The target is the ribonuclease P protein component from an Anaerolineae bacterium, possibly one domain of it.

Target sequence: MLDRPLRLRRDADFARVRSLGKQWRHPLLTLAYAPNALDHNRYGFVTTRRLGNAVTRNRAKRLMREIIRLAHSRLQTGLDIVLIARQELIEQPFQIIQAAIHSLLSRAHLWVEGIEPK

Starting nanobody, with residues numbered sequentially along the chain: QVQLVESGGGLVQAGGSLRLSCAASGFTVRNWNMWWYRQAPGKEREWVAAIAPFDGNTWYADSVKGRFTISRDNAKNTVYLQMNSLKPEDTAVYYCNVKIRRYGRPPVSYWGQGTQVTVSA

Backbone model:
Amino acid sequence: MLDRPLRLRRDADFARVRSLGKQWRHPLLTLAYAPNALDHNRYGFVTTRRLGNAVTRNRAKRLMREIIRLAHSRLQTGLDIVLIARQELIEQPFQIIQAAIHSLLSRAHLWVEGIEPK
Amino acid sequence: QVQLVESGGGLVQAGGSLRLSCAASGFTVRNWNMWWYRQAPGKEREWVAAIAPFDGNTWYADSVKGRFTISRDNAKNTVYLQMNSLKPEDTAVYYCNVKIRRYGRPPVSYWGQGTQVTVSA
Repeated sequence: MLDRPLRLRRDADFARVRSLGKQWRHPLLTLAYAPNALDHNRYGFVTTRRLGNAVTRNRAKRLMREIIRLAHSRLQTGLDIVLIARQELIEQPFQIIQAAIHSLLSRAHLWVEGIEPK
Repeated sequence: QVQLVESGGGLVQAGGSLRLSCAASGFTVRNWNMWWYRQAPGKEREWVAAIAPFDGNTWYADSVKGRFTISRDNAKNTVYLQMNSLKPEDTAVYYCNVKIRRYGRPPVSYWGQGTQVTVSA
């Protein structure tokens, strides 16, 4: 379960990650992250209005949020992590989006060694 | 047993430089995000710099960007903080930190005892 303290909510926090963060790009989405001053991670999910109507954008956020919820306990700690959907993500099934997010997490070295998914 | 031991602090004049070391044992620094924090008297502990596992990407707080450099020597299992152009407002106890997760357990934060940096005007 992705609890409320694990959610990045304030515009200033998203801006901080963009200002400080490093980015990894995938055809379906971009991952950005930066360290925070907390003992836990926070996650942000971004969909722009270009991606579609509210139903479409909310589906994308829900899928990305669920994928992170399942991965959360295997990730490095103390990070603000932002997932930014690209147009190509919008009609993809859960498993395809999950593979993309897992690839980005691997490229960014965010899995804890020895407990990453296979 | 995880241990972090900071060293290299001292008294320095404004504009001077210091290099802090964080010698780690009980884990491999290359595998984890490593942090430097500082705490000035009467203030909250604040994040200063971080270095990513493996590829070594770095981040800095705005207040130290361009003056401080975090680095790592994997062979010595040690993290460094090079502090240049020091200002009186950099005066603080500096702490090394790692957040370790084992066997699906909640992460545990480990801190060193700190090293004092004092910058005189």

Nobody has measured how tightly any of these designs bind; the structures and the outcomes described here are all computed predictions.

The first variant carried K to V at position 99, in CDR3, and the calculation disfavored it strongly, so the starting design stayed as the template. In that template, binder K99 lay along T77 and G78 of the target. V99 still touched T77 but no longer reached G78. Nearby, the side chain of binder R101 picked up a hydrogen bond to the backbone of target H72, which did not rescue the variant. A likely reason is that V is too short, and lacks the charge, to do the work of a long, positively charged K at this spot.

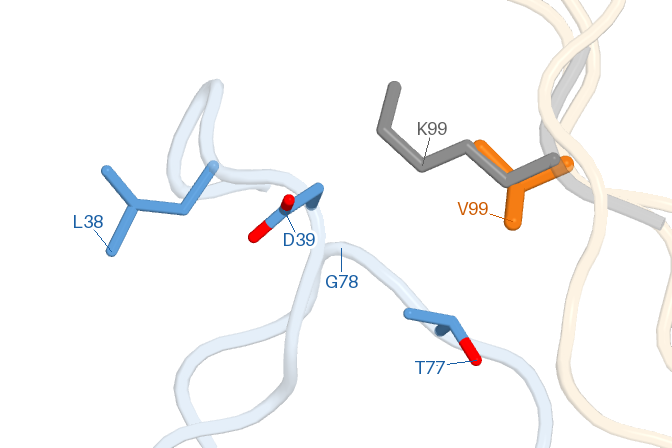
Close-up of K to V at position 99, with the old side chain in gray, the new one in orange and target residues L38, D39, T77 and G78 in blue. Dashes in these pictures mark polar contacts in a single prediction; only those that persist from model to model count as bonds in the text.

P to R at position 53, in CDR2, came next, made on the unchanged starting design. It ranked about the same as the template and was not carried forward. P53 had made only slight contact with target Q76 and H109. The modelled R53 did far more: it lay against both residues, its side chain hydrogen-bonded to the backbone of H109 and W111, and it formed a salt bridge with E113. The pairing of positive R with negative E is sensible chemistry, yet the predicted binding did not move. The contacts do not explain why, and the lesson is that a longer list of contacts is no guarantee of a better rank.

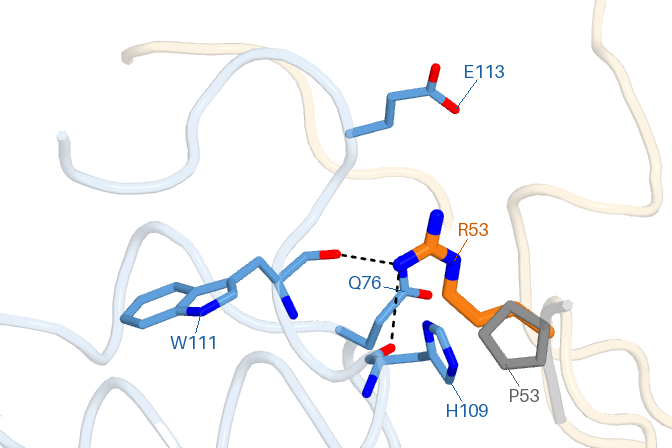
Close-up of P to R at position 53, with target residues Q76, H109, W111 and E113.

Two changes in CDR2 were then made together: A to S at position 52 and F to I at position 54. The pair was predicted to improve binding, and this variant became the new template. At position 52 the contact with target Y33 was slight before and after. At position 54 both F and I rested against target H109. Perhaps the smaller, aliphatic I suited that neighbor better than the broad ring of F, but the two changes were never separated, so neither can be given the credit.

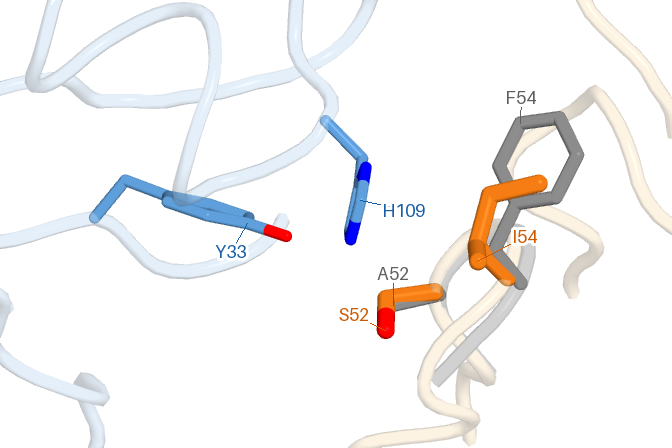
Close-up of F to I at position 54 and A to S at position 52, with target residues Y33 and H109.

The next variant also combined two changes, both in CDR3: R to H at position 101 and G to T at position 104. It ranked worse, and the template was kept. R101 had used its side chain to hydrogen-bond to the backbone of target S73 and L75 while lying against S73, R74 and V112. H101 kept both hydrogen bonds and the contacts with S73 and V112, but lost R74. Position 104 had no steady contact with the target as either G or T. Elsewhere, binder D55 let go of target H109, while binder N33 gained a hydrogen bond to Q76 and binder Y103 reached R74. The shorter reach of H may have mattered, although the pairing leaves the cause open.

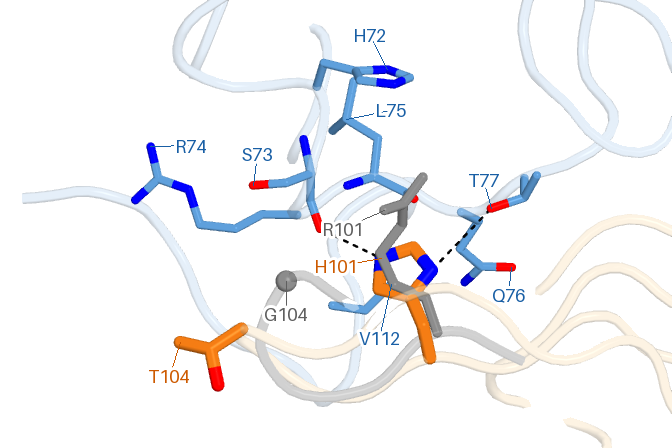
Close-up of R to H at position 101 and G to T at position 104, with target residues H72, S73, R74, L75, Q76, T77 and V112.

Position 53 was revisited with P to Y, and this time the calculation came down heavily against the change. The template stayed in place. In it, P53 rested against target H109; the modelling could not place Y53 reliably, so there are no new contacts to read. Size alone is a poor explanation, because the large R had been tolerated here in the starting design. The cause is best left open.

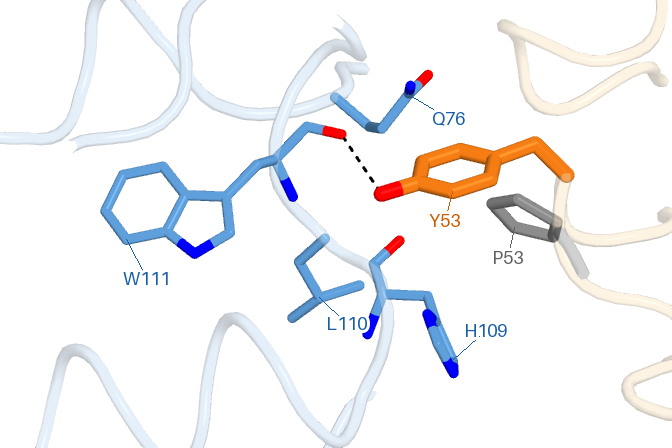
Close-up of P to Y at position 53, with target residues Q76, H109, L110 and W111.

P to V at position 107, near the end of CDR3, ranked worse than the template and was set aside. Both side chains touched the same target residue, T77, so the contacts themselves do not account for the drop. One plain possibility is the loss of P's stiffness, which may help hold the loop in shape.

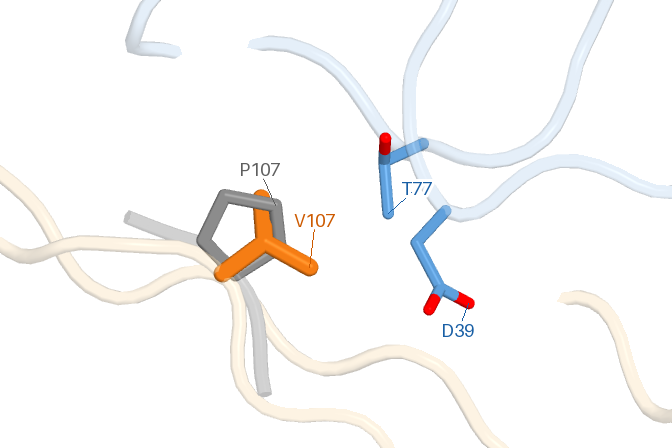
Close-up of P to V at position 107, with target residues D39 and T77.

A double change in CDR2 followed: A to L at position 50 and P to L at position 53. Binding was predicted to be impaired badly, and the template did not change. Previously, A50 had sat against target P35 and P53 against target H109. Neither new L could be positioned with any certainty. Adding bulk at position 50, where a very small side chain had been touching the target, may have caused crowding, but this variant cannot say which of the two changes did the harm.

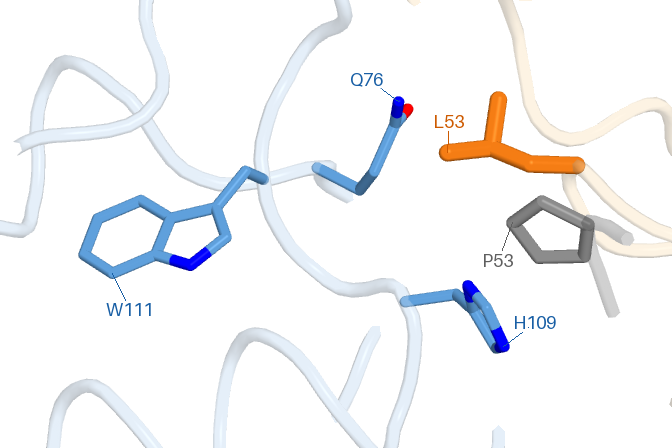
Close-up of P to L at position 53, with target residues Q76, H109 and W111.

P to Y at position 107 was disfavored by the calculation, so the template held. Judged by local contacts alone, Y107 looked like a gain: its side chain hydrogen-bonded to the backbone of target L75 and lay against L75, Q76 and T77, where P107 had touched only T77. Binder N33 also gained a hydrogen bond to Q76. Against that, binder N31 lost its hydrogen bond to E113, and binder D55 lost both its hydrogen bond to H109 and its contact there. The larger side chain may have bought its own contacts at the expense of others across the interface.

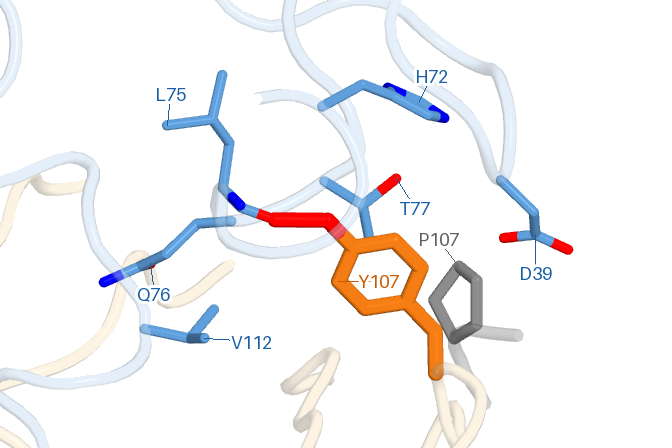
Close-up of P to Y at position 107, with target residues D39, H72, L75, Q76, T77 and V112.

With K to R at position 99, the positive charge was retained, yet the variant ranked worse and the template stood. R99 kept K99's contacts with target T77 and G78 and added side-chain hydrogen bonds to the backbone of L38 and G78. Binder N33 gained a hydrogen bond to Q76, while binder D55 lost its contact with H109. Charge by itself was evidently not enough here; the bulkier head of R may fit less well than the slimmer K, though the local contacts do not show a penalty.

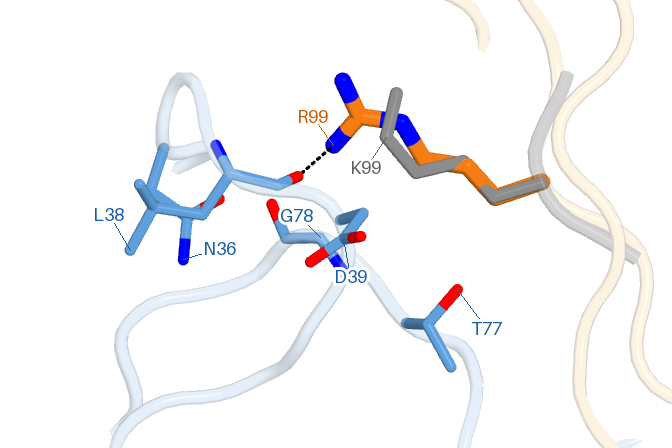
Close-up of K to R at position 99, with target residues N36, L38, D39, T77 and G78.

R to F at position 101 was strongly disfavored, and the template remained. R101 had been hydrogen-bonded through its side chain to the backbone of target S73 and L75, and had lain against S73, R74 and V112. F101 had no dependable modelled position. Its side chain is nonpolar and cannot form those hydrogen bonds, which probably accounts for at least part of the loss.

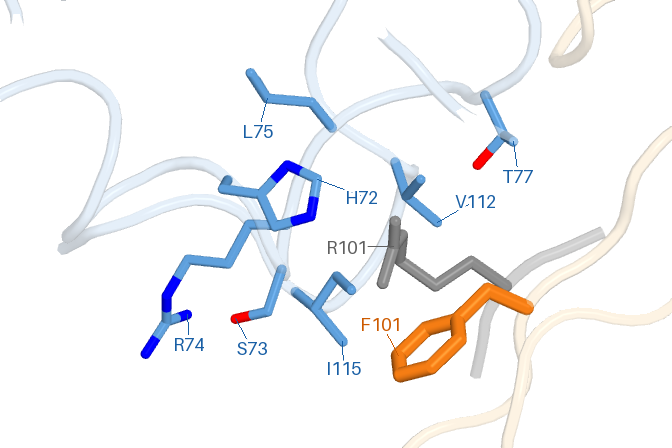
Close-up of R to F at position 101, the variant laid onto the earlier design's pose, with target residues H72, S73, R74, L75, T77, V112 and I115.

G to H at position 104, in CDR3, made no real difference to the predicted ranking, and the template was left as it was. Neither G104 nor H104 held a lasting contact with the target. With nothing touching on either side of the change, a flat result is unsurprising.

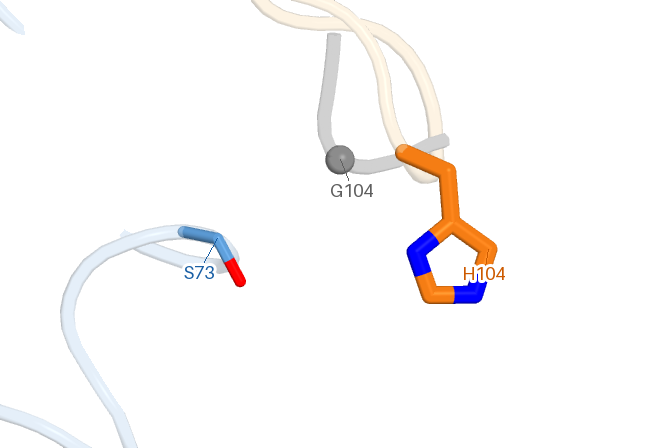
Close-up of G to H at position 104, with target residue S73.

Y to L at position 103, also in CDR3, ranked better and became the new template. Y103 had rested against target I115; L103 kept that contact and added one with R74. Binder N33 gained a hydrogen bond to Q76. There were costs too: binder W32 lost its contact with Q76, and R101 lost its hydrogen bond to the backbone of S73. An aliphatic side chain beside aliphatic I115 is a comfortable match, which may be why the calculation preferred L.

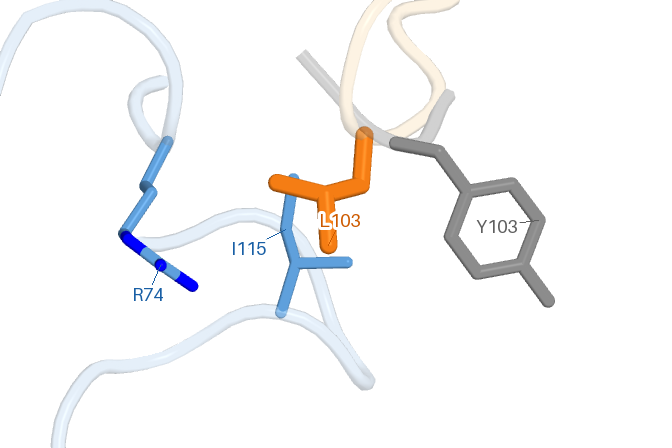
Close-up of Y to L at position 103, with target residues R74 and I115.

The calculation favored N to F at position 33, in CDR1, and the template was updated to include it. N33 had hydrogen-bonded to target Q76 through both its backbone and its side chain. F33 gave up those bonds and instead lay against target Y33, Q76, L79 and L110. Other contacts shifted as well: the side chain of binder Y37 hydrogen-bonded to the backbone of target A37, binder K99 formed a salt bridge with D39, and binder W47 moved from P35 to A37. Binder D55 lost its hydrogen bond to H109, and binder W59 its contact with A34. The likely reason for the gain is that a large aromatic side chain suits a patch containing Y33, L79 and L110 better than a small polar one.

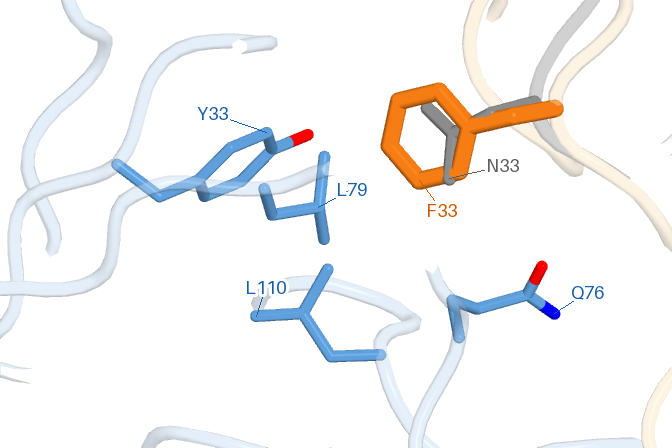
Close-up of N to F at position 33, with target residues Y33, Q76, L79 and L110.

A to L at position 50 was now tried alone. It was predicted to impair binding, and the template was retained. Both A50 and L50 sat against target P35, and binder W47 regained P35 while D55 regained its hydrogen bond to H109. Three other interactions disappeared: Y37 with the backbone of A37, K99 with D39, and R101 with the backbone of S73. The extra bulk of L may have nudged the binder out of its preferred placement.

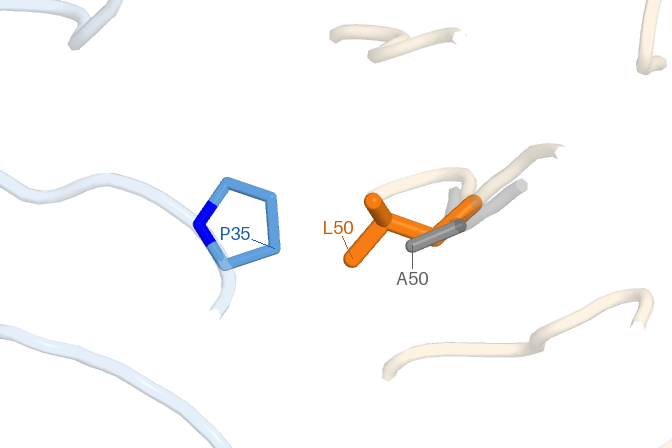
Close-up of A to L at position 50, with target residue P35.

D to E at position 55, in CDR2, ranked about the same, so the template carried on. Both side chains rested against target H109. Binder W59 gained contact with L20, and R101 lost its hydrogen bond to the backbone of S73. The two acids share a negative charge and differ only modestly in length, which fits the lack of any clear effect.

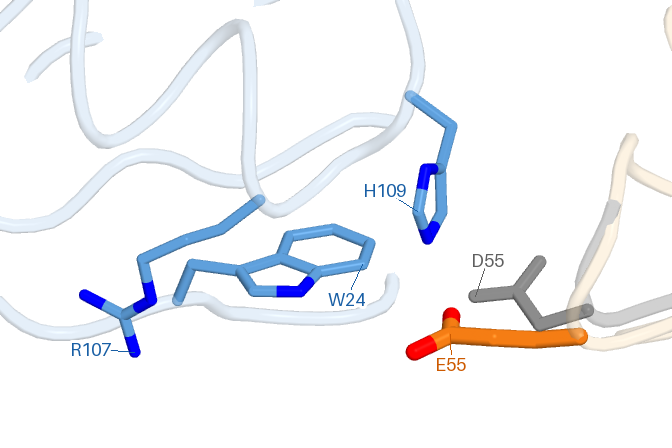
Close-up of D to E at position 55, with target residues W24, R107 and H109.

R to Y at position 101 ranked worse than the template, which was kept. R101 had hydrogen-bonded through its side chain to the backbone of target S73 and L75 and lain against S73 and R74. Y101 touched S73 and V112 but made neither hydrogen bond. Binder V2 and F27 gained contact with P117, and N31 with I115, while D55 lost H109, K99 lost its salt bridge with D39, and L103 lost R74. Y probably lacks the reach and charge that made R useful here.

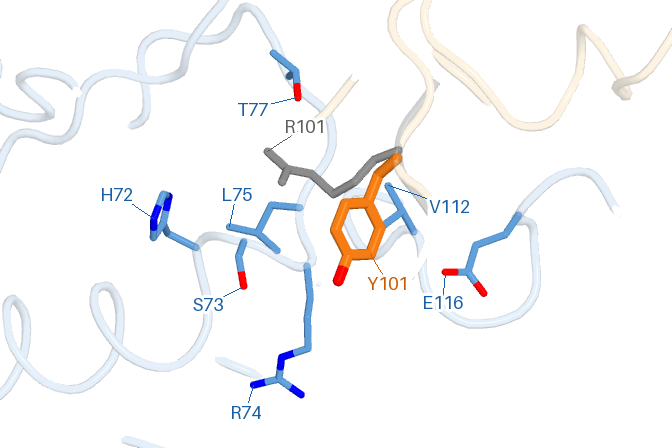
Close-up of R to Y at position 101, with target residues H72, S73, R74, L75, T77, V112 and E116.

The overall best design was therefore the template that combined S52, I54, L103 and F33. It ranked far better than the starting design, and its interface was modelled with confidence.

Final design: QVQLVESGGGLVQAGGSLRLSCAASGFTVRNWFMWWYRQAPGKEREWVAAISPIDGNTWYADSVKGRFTISRDNAKNTVYLQMNSLKPEDTAVYYCNVKIRRLGRPPVSYWGQGTQVTVSA

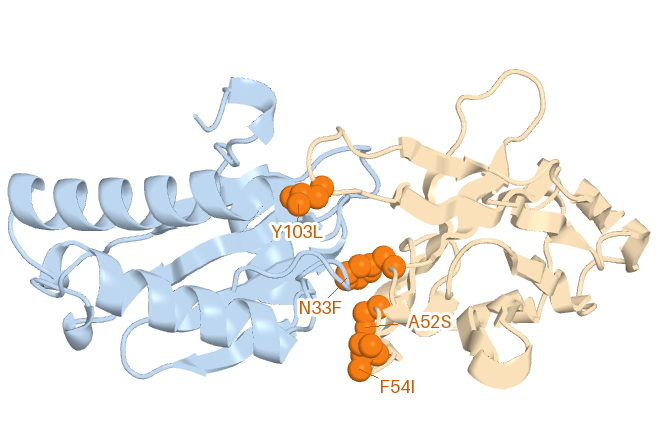
The whole final complex, with the target in pale blue, the binder in pale orange and the side chains that differ from the start as orange spheres.

What does this target want from a binder? At position 33, the predictions favored a large aromatic side chain, F, against target Y33, L79 and L110. At position 103 they favored aliphatic L beside I115 and R74. At position 101 they favored R, whose side chain reaches the backbone of S73 and L75: F and Y both ranked lower, as did H, though H was tested only alongside a second change. At position 99, K did better than either V or R, so both its charge and its particular shape seem to count.

Small or stiff residues also had their place. A50, against P35, was preferred to L, and P107, against T77, to both V and Y. P53 should not become Y; R was neutral there in the starting design, and L was tested only together with the change at position 50. S52 and I54 helped as a pair, with their separate shares unknown. Positions 55 and 104 were forgiving of the single changes tried, D to E and G to H. W59, which contacts K22, Y33 and P35 and hydrogen-bonds to the backbone of L20, also appears to support the interface, but it was never varied.

The things to avoid, as far as the predictions go, are extra bulk at position 50, loss of R at position 101, and trusting a new contact simply because it appears in a model.